Nanobody mutations against a bacterial inositol monophosphatase

The target was a bacterial inositol monophosphatase, a member of an enzyme family that removes phosphate from inositol phosphates.

Target sequence: MVIRAGDAAMQRFREGVIPDKKPDRSPVTAADREVERTIRDYVLSEYPHAEFFGEETGTHGNNPDLRFVVDPIDGTRAFVRGLPTWSVLLGIEAAGVPVVGIAYMPACGDFFSAVQGHGATHNGRRVRVSKVGPLADATVTHGCLQQFTESGLAAALVRLADTTDSARGFPDFDGYRQVLLGRSDAMVDPGVKPYDICAAAVLIREAGGRLTSIEGEETIYGGSAIASNGVIHDELVAALRATPQK

The binder was a nanobody, numbered here sequentially along its chain.

Starting sequence: DVQLVESGGGLVNPGGSLRLSCAASGRTSSSDAFGWFRQAPGKEREFVVAIFGGGSTSDAVSLEGRFTISRDNAKNTVYLQINSLRPEDTAVYYCASQRGDVLPGVFHPALLHYWGQGTLVTVSS

Here is the predicted structure of the unmutated complex.
Amino acid sequence: MVIRAGDAAMQRFREGVIPDKKPDRSPVTAADREVERTIRDYVLSEYPHAEFFGEETGTHGNNPDLRFVVDPIDGTRAFVRGLPTWSVLLGIEAAGVPVVGIAYMPACGDFFSAVQGHGATHNGRRVRVSKVGPLADATVTHGCLQQFTESGLAAALVRLADTTDSARGFPDFDGYRQVLLGRSDAMVDPGVKPYDICAAAVLIREAGGRLTSIEGEETIYGGSAIASNGVIHDELVAALRATPQK
Amino acid sequence: DVQLVESGGGLVNPGGSLRLSCAASGRTSSSDAFGWFRQAPGKEREFVVAIFGGGSTSDAVSLEGRFTISRDNAKNTVYLQINSLRPEDTAVYYCASQRGDVLPGVFHPALLHYWGQGTLVTVSS
Repeated sequence: MVIRAGDAAMQRFREGVIPDKKPDRSPVTAADREVERTIRDYVLSEYPHAEFFGEETGTHGNNPDLRFVVDPIDGTRAFVRGLPTWSVLLGIEAAGVPVVGIAYMPACGDFFSAVQGHGATHNGRRVRVSKVGPLADATVTHGCLQQFTESGLAAALVRLADTTDSARGFPDFDGYRQVLLGRSDAMVDPGVKPYDICAAAVLIREAGGRLTSIEGEETIYGGSAIASNGVIHDELVAALRATPQK
Repeated sequence: DVQLVESGGGLVNPGGSLRLSCAASGRTSSSDAFGWFRQAPGKEREFVVAIFGGGSTSDAVSLEGRFTISRDNAKNTVYLQINSLRPEDTAVYYCASQRGDVLPGVFHPALLHYWGQGTLVTVSS
């Protein structure tokens, strides 16, 4: 279903779309709504008592034991601009714990899947995070500059430059993709909703990494994320929390 | 409307091997996914290995490949081969199944439709 939904959205992506604005001024397209509805209808037909939490339709049902968490198009801004870095994200929580993560990037040809205890795969093959350490030797990807500023983390962004070998801005799930493939050693994302990172939480953990909030808490509900190879994780948390230089 | 019955458990020596069977009956399909879980005394149930309708398999990374699943569609039976048995492999082993390819490549207890009653494997210390 995720592959079918993502492939259907590819036609709208190739043709170009004019986005609508939601009350909070974030963009949405017909593709976002179609992808979410397709996934939701399939999930509820197979698991009629599951809870469903989607970016576009909010929460449906009430079941803390089984919750589907969906971002129908992560990176809608990339989608409308014709950038290939958008994704369909499906996460599943069991008893409040993320246990399944699926990420599909149709324009890039990347499909990630992970289940608790099964490891992570990329296009059907086992995938693992890097083993690079210390932090000073690491390549780090980071999220949106506006979100760093809005979250009061502009100084933390500068500290990434001062404490790593290389830091680059990578949009949306693409930063997590690079960690999963061992091409980046961590992703720092200052502003996220649960549907942005539920899939990544399982994928990163099953690939041998760690995902926490910027404060170091293992949660998808903390409003921020650090996903890493695990080796550099505690150093990175400390570096981001450091007192700014005078 | 599916029943799963495990068999082949028992007492074995360390370093030995054991083959468990899971006989499936009722409304089954060759597209169904099957797998094994285990629960040691005082521990939570953990994933061991799964086989999917297309014949692909997935095994727990923590178990280092000592567990192999196979499937005989003619007999509607799934097998678990356990090699190089260790005392920590002592557990009740459960067979479970999921209808069709609901989520391809996904096999997790929260999503499984049917469970067996379990068979005890004891590895002497």

The target site combined a helix bearing Y42 and E46, the adjoining Y47, hydrophobic strand residues including L66, I92, V100 and V115, and the Q116–H118 stretch. The binder's CDR3 covered most of it, while CDR2 and the framework met target G117 and H118. All structures and binding effects described here were computed, not measured in a laboratory.

Every mutation was in the binder, and the starting design served as the first lead.

1. Q98M+G105V+V106Q+L111I changed CDR3. Q98 and G105 had grazed the target, V106 had rested on target V100 and V115, and L111 on target Y47, L66 and I92. The mutant underperformed severely in silico and had no reliable pose. Placing polar glutamine on a hydrophobic patch, or reshaping the leucine, may have been responsible.

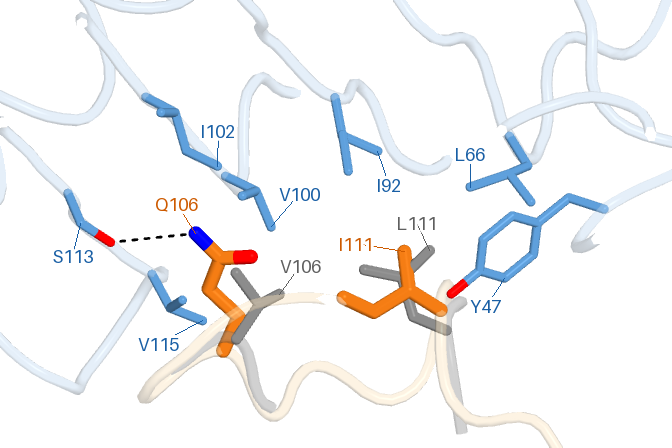
L111I and V106Q near target Y47, L66, V100 and V115, with old side chains gray, new ones orange and target residues blue. Each close-up shows one of several predicted models, with close polar atoms joined by dashes; a bond that most other predictions lack is treated as absent in the text.

2. In S58D+D59Y+D101G+H108R, S58 had hydrogen-bonded to target H118, while H108 had lain against target V99 and V115 and bonded to Q116. Both aspartates had been peripheral. The combination was predicted to be highly damaging, and its placement was uncertain. Long, charged arginine may have suited the valines poorly.

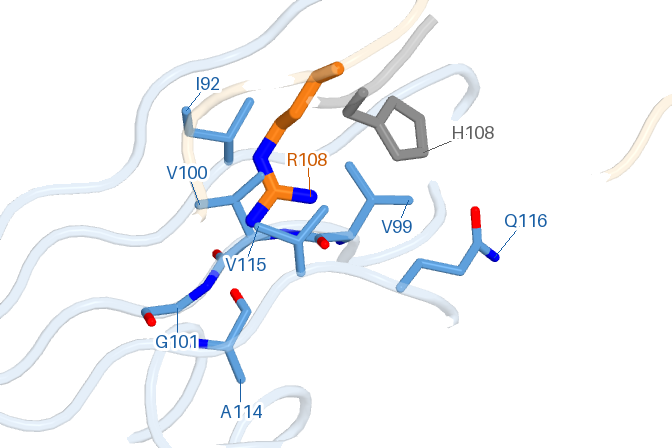
H108R, overlaid on the earlier pose, near target V99, V115 and Q116.

3. R99G+L103Y replaced CDR3 residues that had brushed target E46 and the hydrophobic group M1, F68, L90 and I92, respectively. It underperformed in silico. Y103 packed against target M1, Y47, F68 and L90, but G99 made no lasting contact, binder L111 left target L66, and binder S58 lost its hydrogen bond. The bulky ring may have displaced its neighbors.

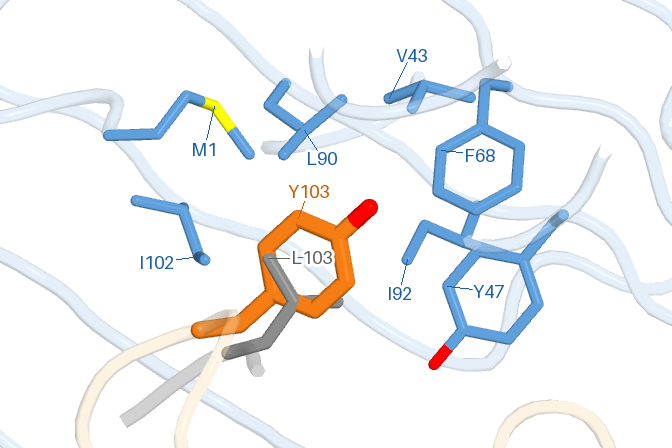
L103Y among target M1, Y47, F68 and L90.

4. D101N+G105A+H108N+L111Y altered two marginal residues, plus H108 on the target's valines and L111 beside target Y47, L66 and I92. The predicted damage was large, with no dependable pose. Tyrosine may have crowded the leucine's niche, while asparagine offered less packing surface than histidine.

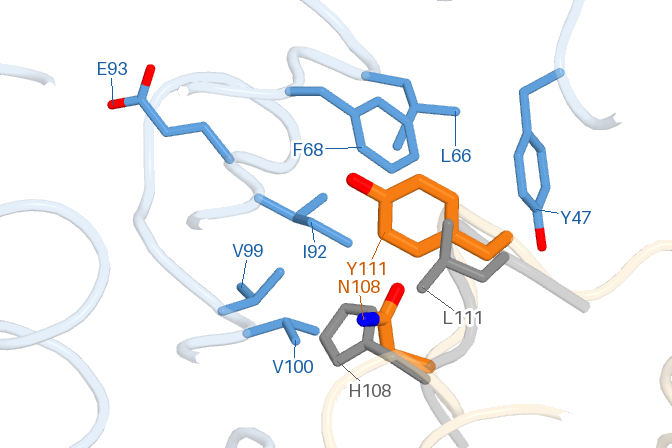
L111Y and H108N, overlaid on the earlier pose, near target Y47, L66, I92 and V99.

5. D101E+V102T faced the target helix, where D101 had skimmed Y42, and V102 had contacted E46 and Y47 and bonded through its backbone to Y42. The pair was predicted to be tolerated, leaving the lead unchanged. T102 packed against target Y42 and hydrogen-bonded to E46, apparently trading one set of contacts for a comparable one.

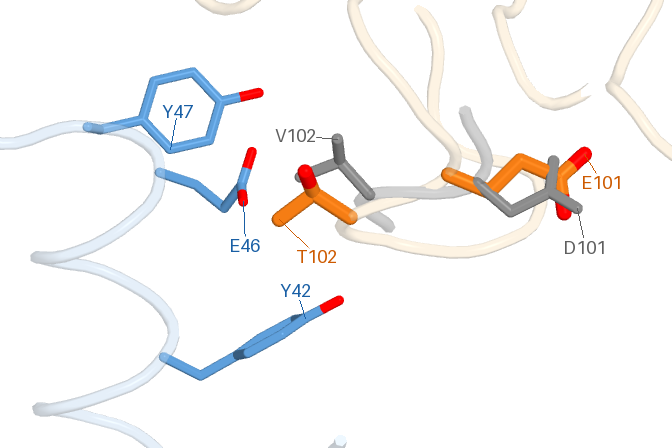
V102T and D101E beside target Y42, E46 and Y47.

6. D101E+V102T+G105N+P109R repeated that pair and also replaced G105, which had grazed target V115, and P109, which had no stable contact. This mutant outperformed the start in silico and became the current lead. T102 now reached target M1 and bonded to the Y42 backbone. Neither N105 nor R109 held the target, so their joint benefit may have come through loop shape.

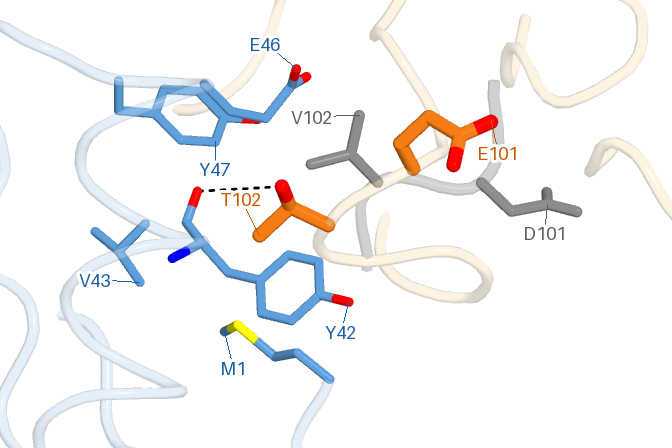
V102T and D101E with target M1, Y42 and E46.

7. F52Y+Q98K changed CDR2's F52, which had no persistent contact, and CDR3's Q98, at the edge of target Y47. The pair was predicted to be advantageous and was carried forward. Y52 only brushed target H118, and K98 remained marginal, so the contacts did not explain the gain.

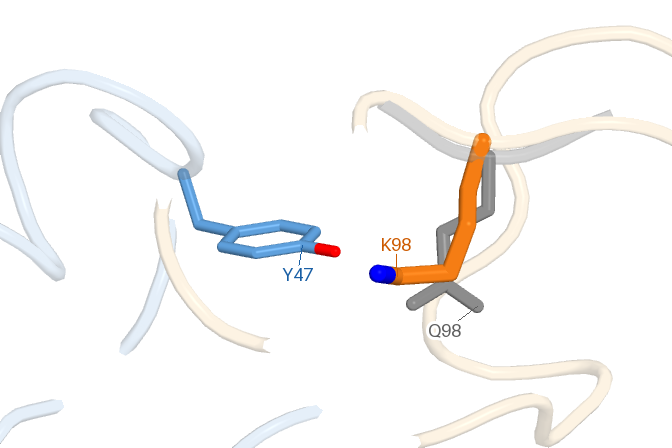
Q98K beside target Y47.

8. R99K+E101Y+T102I+R109L returned to the helix. R99 had leaned on target E46, E101 had skimmed it, T102 had bonded to target Y42 and E46, and R109 had stood clear. The predicted effect was neutral, and the current lead stayed. Y101 met target Y42, while I102 spread across target M1, Y42, V43, E46 and Y47. Added packing plausibly offset the lost hydrogen bonds.

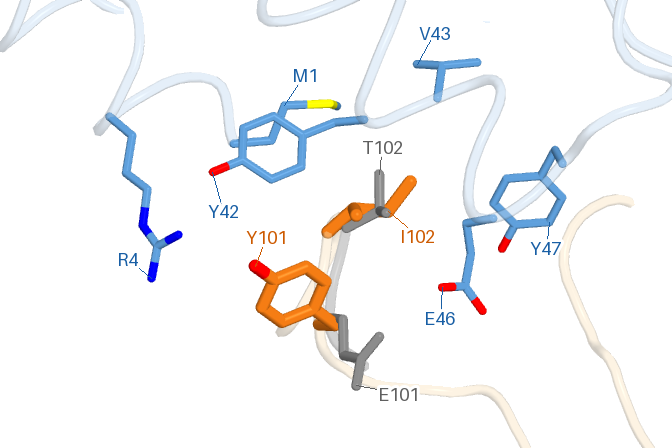
T102I and E101Y against target M1, Y42, V43, E46 and Y47.

9. R99I+F107M replaced the arginine against target E46 and a phenylalanine whose backbone had bonded to target H118. It underperformed the current lead in silico. M107 kept that bond, but I99 scarcely reached E46. Binder K98 gained a salt bridge to E46, while binder S58 lost its bond to H118. These mixed shifts left the cause unclear.

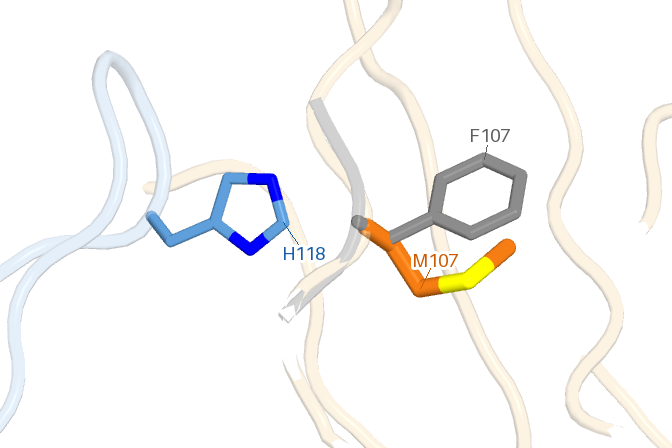
F107M beside target H118.

10. In Y52F+A110P+L111V, Y52 had grazed target H118, A110 had grazed target L66 and A94, and L111 had nestled among target Y47, L66, F68 and I92. Heavy damage was predicted, and no convincing pose emerged. Valine may have underfilled the niche, or proline may have bent the loop.

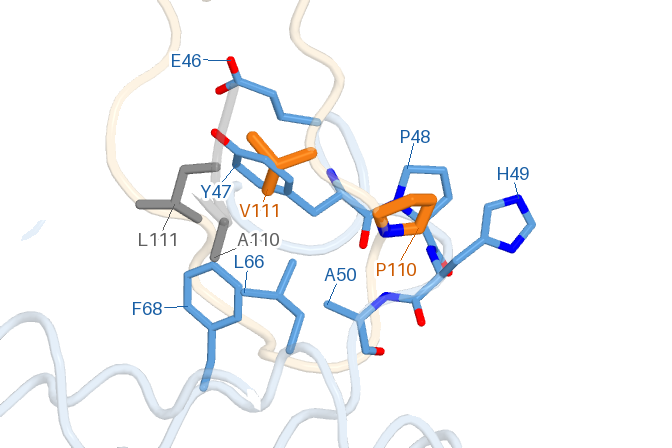
L111V and A110P, overlaid on the earlier pose, near target Y47, L66 and F68.

11. R99N+H113R changed CDR3 residues that had both rested on target E46, with H113 also against target Y47. The mutant was predicted to be tolerated but was not kept. N99 made only a glancing contact and R113 no stable one, suggesting that this rim contributed little.

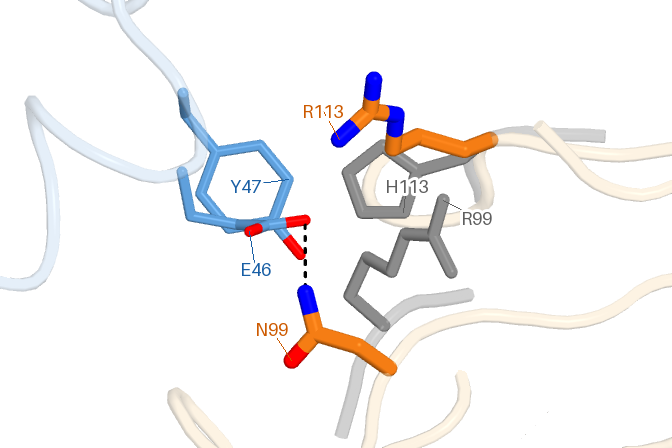
H113R and R99N near target E46 and Y47.

12. T102F+H108F replaced the threonine bonded to target Y42 and E46 and the histidine bonded to target Q116. It underperformed by a wide margin in silico. F102 reached target F68 and F108 reached target A94, but the bonds to E46 and Q116 vanished. Binder S58 and V61 also lost their bonds to target H118 and G117, suggesting that the rings had shifted the whole nanobody.

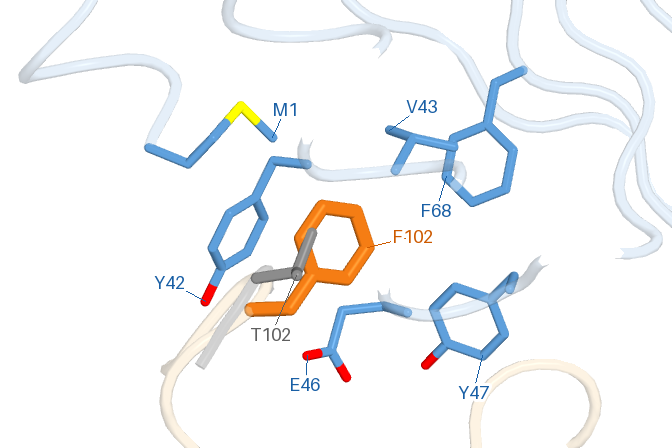
T102F among target M1, Y42, V43, Y47 and F68.

13. K98Q+G100P+T102G+A110V involved K98 and A110, both in light contact, G100, with none, and T102, seated on the target helix. The set was predicted to be damaging. Q98 bonded to target Y47, but G102 offered only backbone bonds, probably leaving a gap. V110 packed against target L66 and A94, while binder L111 lost L66.

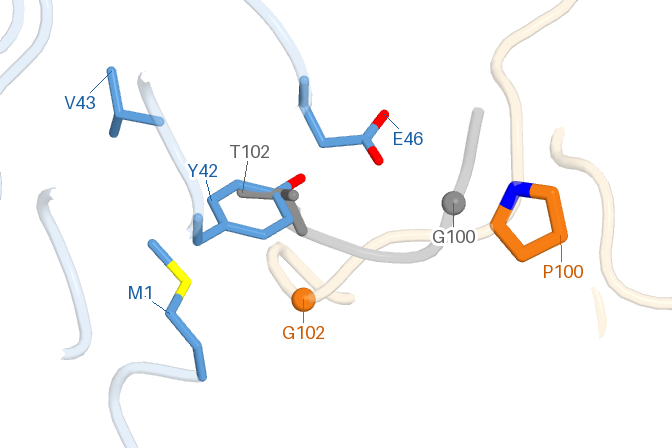
T102G and G100P near target M1, Y42, V43 and E46.

14. A33S+R99P+L112V changed R99, against target E46, along with CDR1's A33 and CDR3's L112, neither in steady contact. It outperformed the current lead in silico and replaced it. P99 still packed against E46, and binder H113 bonded to the E46 backbone, although binder S58 lost its bond to target H118. S33 and V112 stayed clear. Proline may have stiffened the loop, but its effect was not isolated.

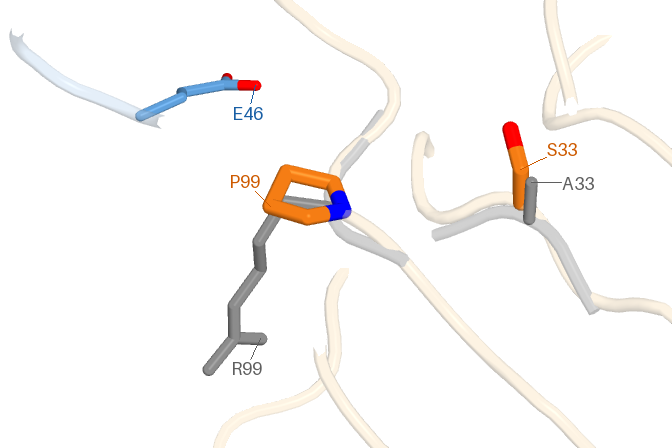
R99P and A33S, shown with target E46.

15. In Y52M+S58T+K98P+E101D, Y52 and S58 had brushed target H118, K98 had brushed target Y47, and E101 had sat near the like-charged target E46. The predictions showed severe damage. D101 gained a backbone bond to E46 but remained near its charge, and M52 and P98 made no lasting contact. Binder P99 and L103 lost their packing, perhaps because consecutive prolines distorted CDR3.

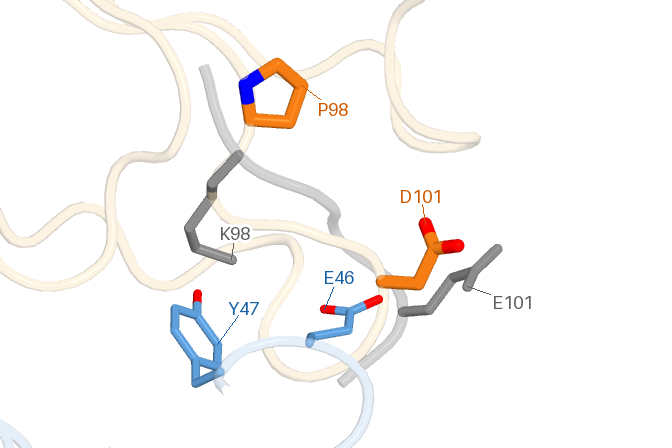
E101D and K98P near target E46 and Y47.

16. D59L+T102Y+A110L changed D59, skirting target G117 and H118, T102, against target M1, Y42, V43 and E46, and A110, skirting target L66 and A94. This mutant underperformed in silico. L59 stayed peripheral, and Y102 bonded to E46 but lost M1 and V43. L110 pressed against L66 and A94, apparently displacing binder L111 from L66, and binder H108 lost its bond to target Q116.

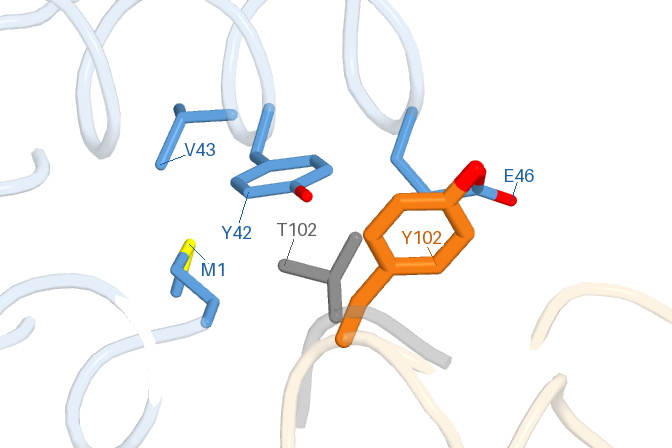
T102Y beside target M1, Y42, V43 and E46.

The best design overall was mutant 14, carrying A33S+F52Y+Q98K+R99P+D101E+V102T+G105N+P109R+L112V. It far outperformed the start in silico, with a confidently modelled interface.

Final sequence: DVQLVESGGGLVNPGGSLRLSCAASGRTSSSDSFGWFRQAPGKEREFVVAIYGGGSTSDAVSLEGRFTISRDNAKNTVYLQINSLRPEDTAVYYCASKPGETLPNVFHRALVHYWGQGTLVTVSS

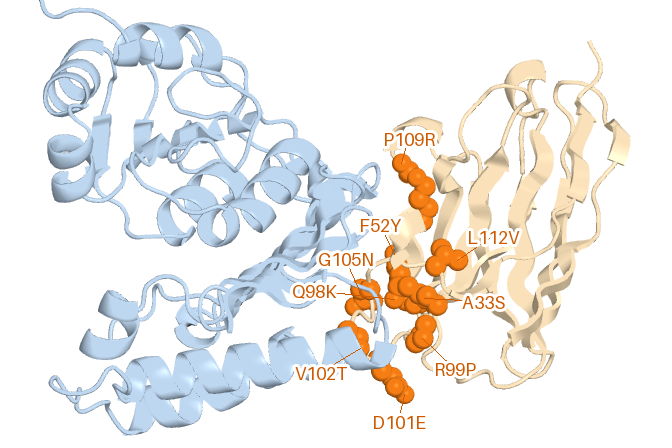
The final complex, with the target pale blue, the binder pale orange and side chains differing from the start as orange spheres.

Because mutations always came in groups, the lessons for single positions remained inferences. The predictions favored leucine at binder 111 against target Y47, L66 and I92, valine at 106 against target V100 and V115, and histidine at 108, which combined valine packing with a bond to target Q116. Every mutant altering these positions fared far worse. At binder 102, they favored a compact, beta-branched residue against the helix, with threonine adding hydrogen bonds. The best design also kept backbone bonds from binder V61 and F107 to target G117 and H118, whereas the bond from S58 was dispensable.

The predictions disfavored mutants with glycine or aromatic rings at binder 102, tyrosine at 103, or anything larger than alanine at 110. They favored preserving the snug central contacts while varying the surrounding loop residues, since extra packing at one position often came with losses elsewhere.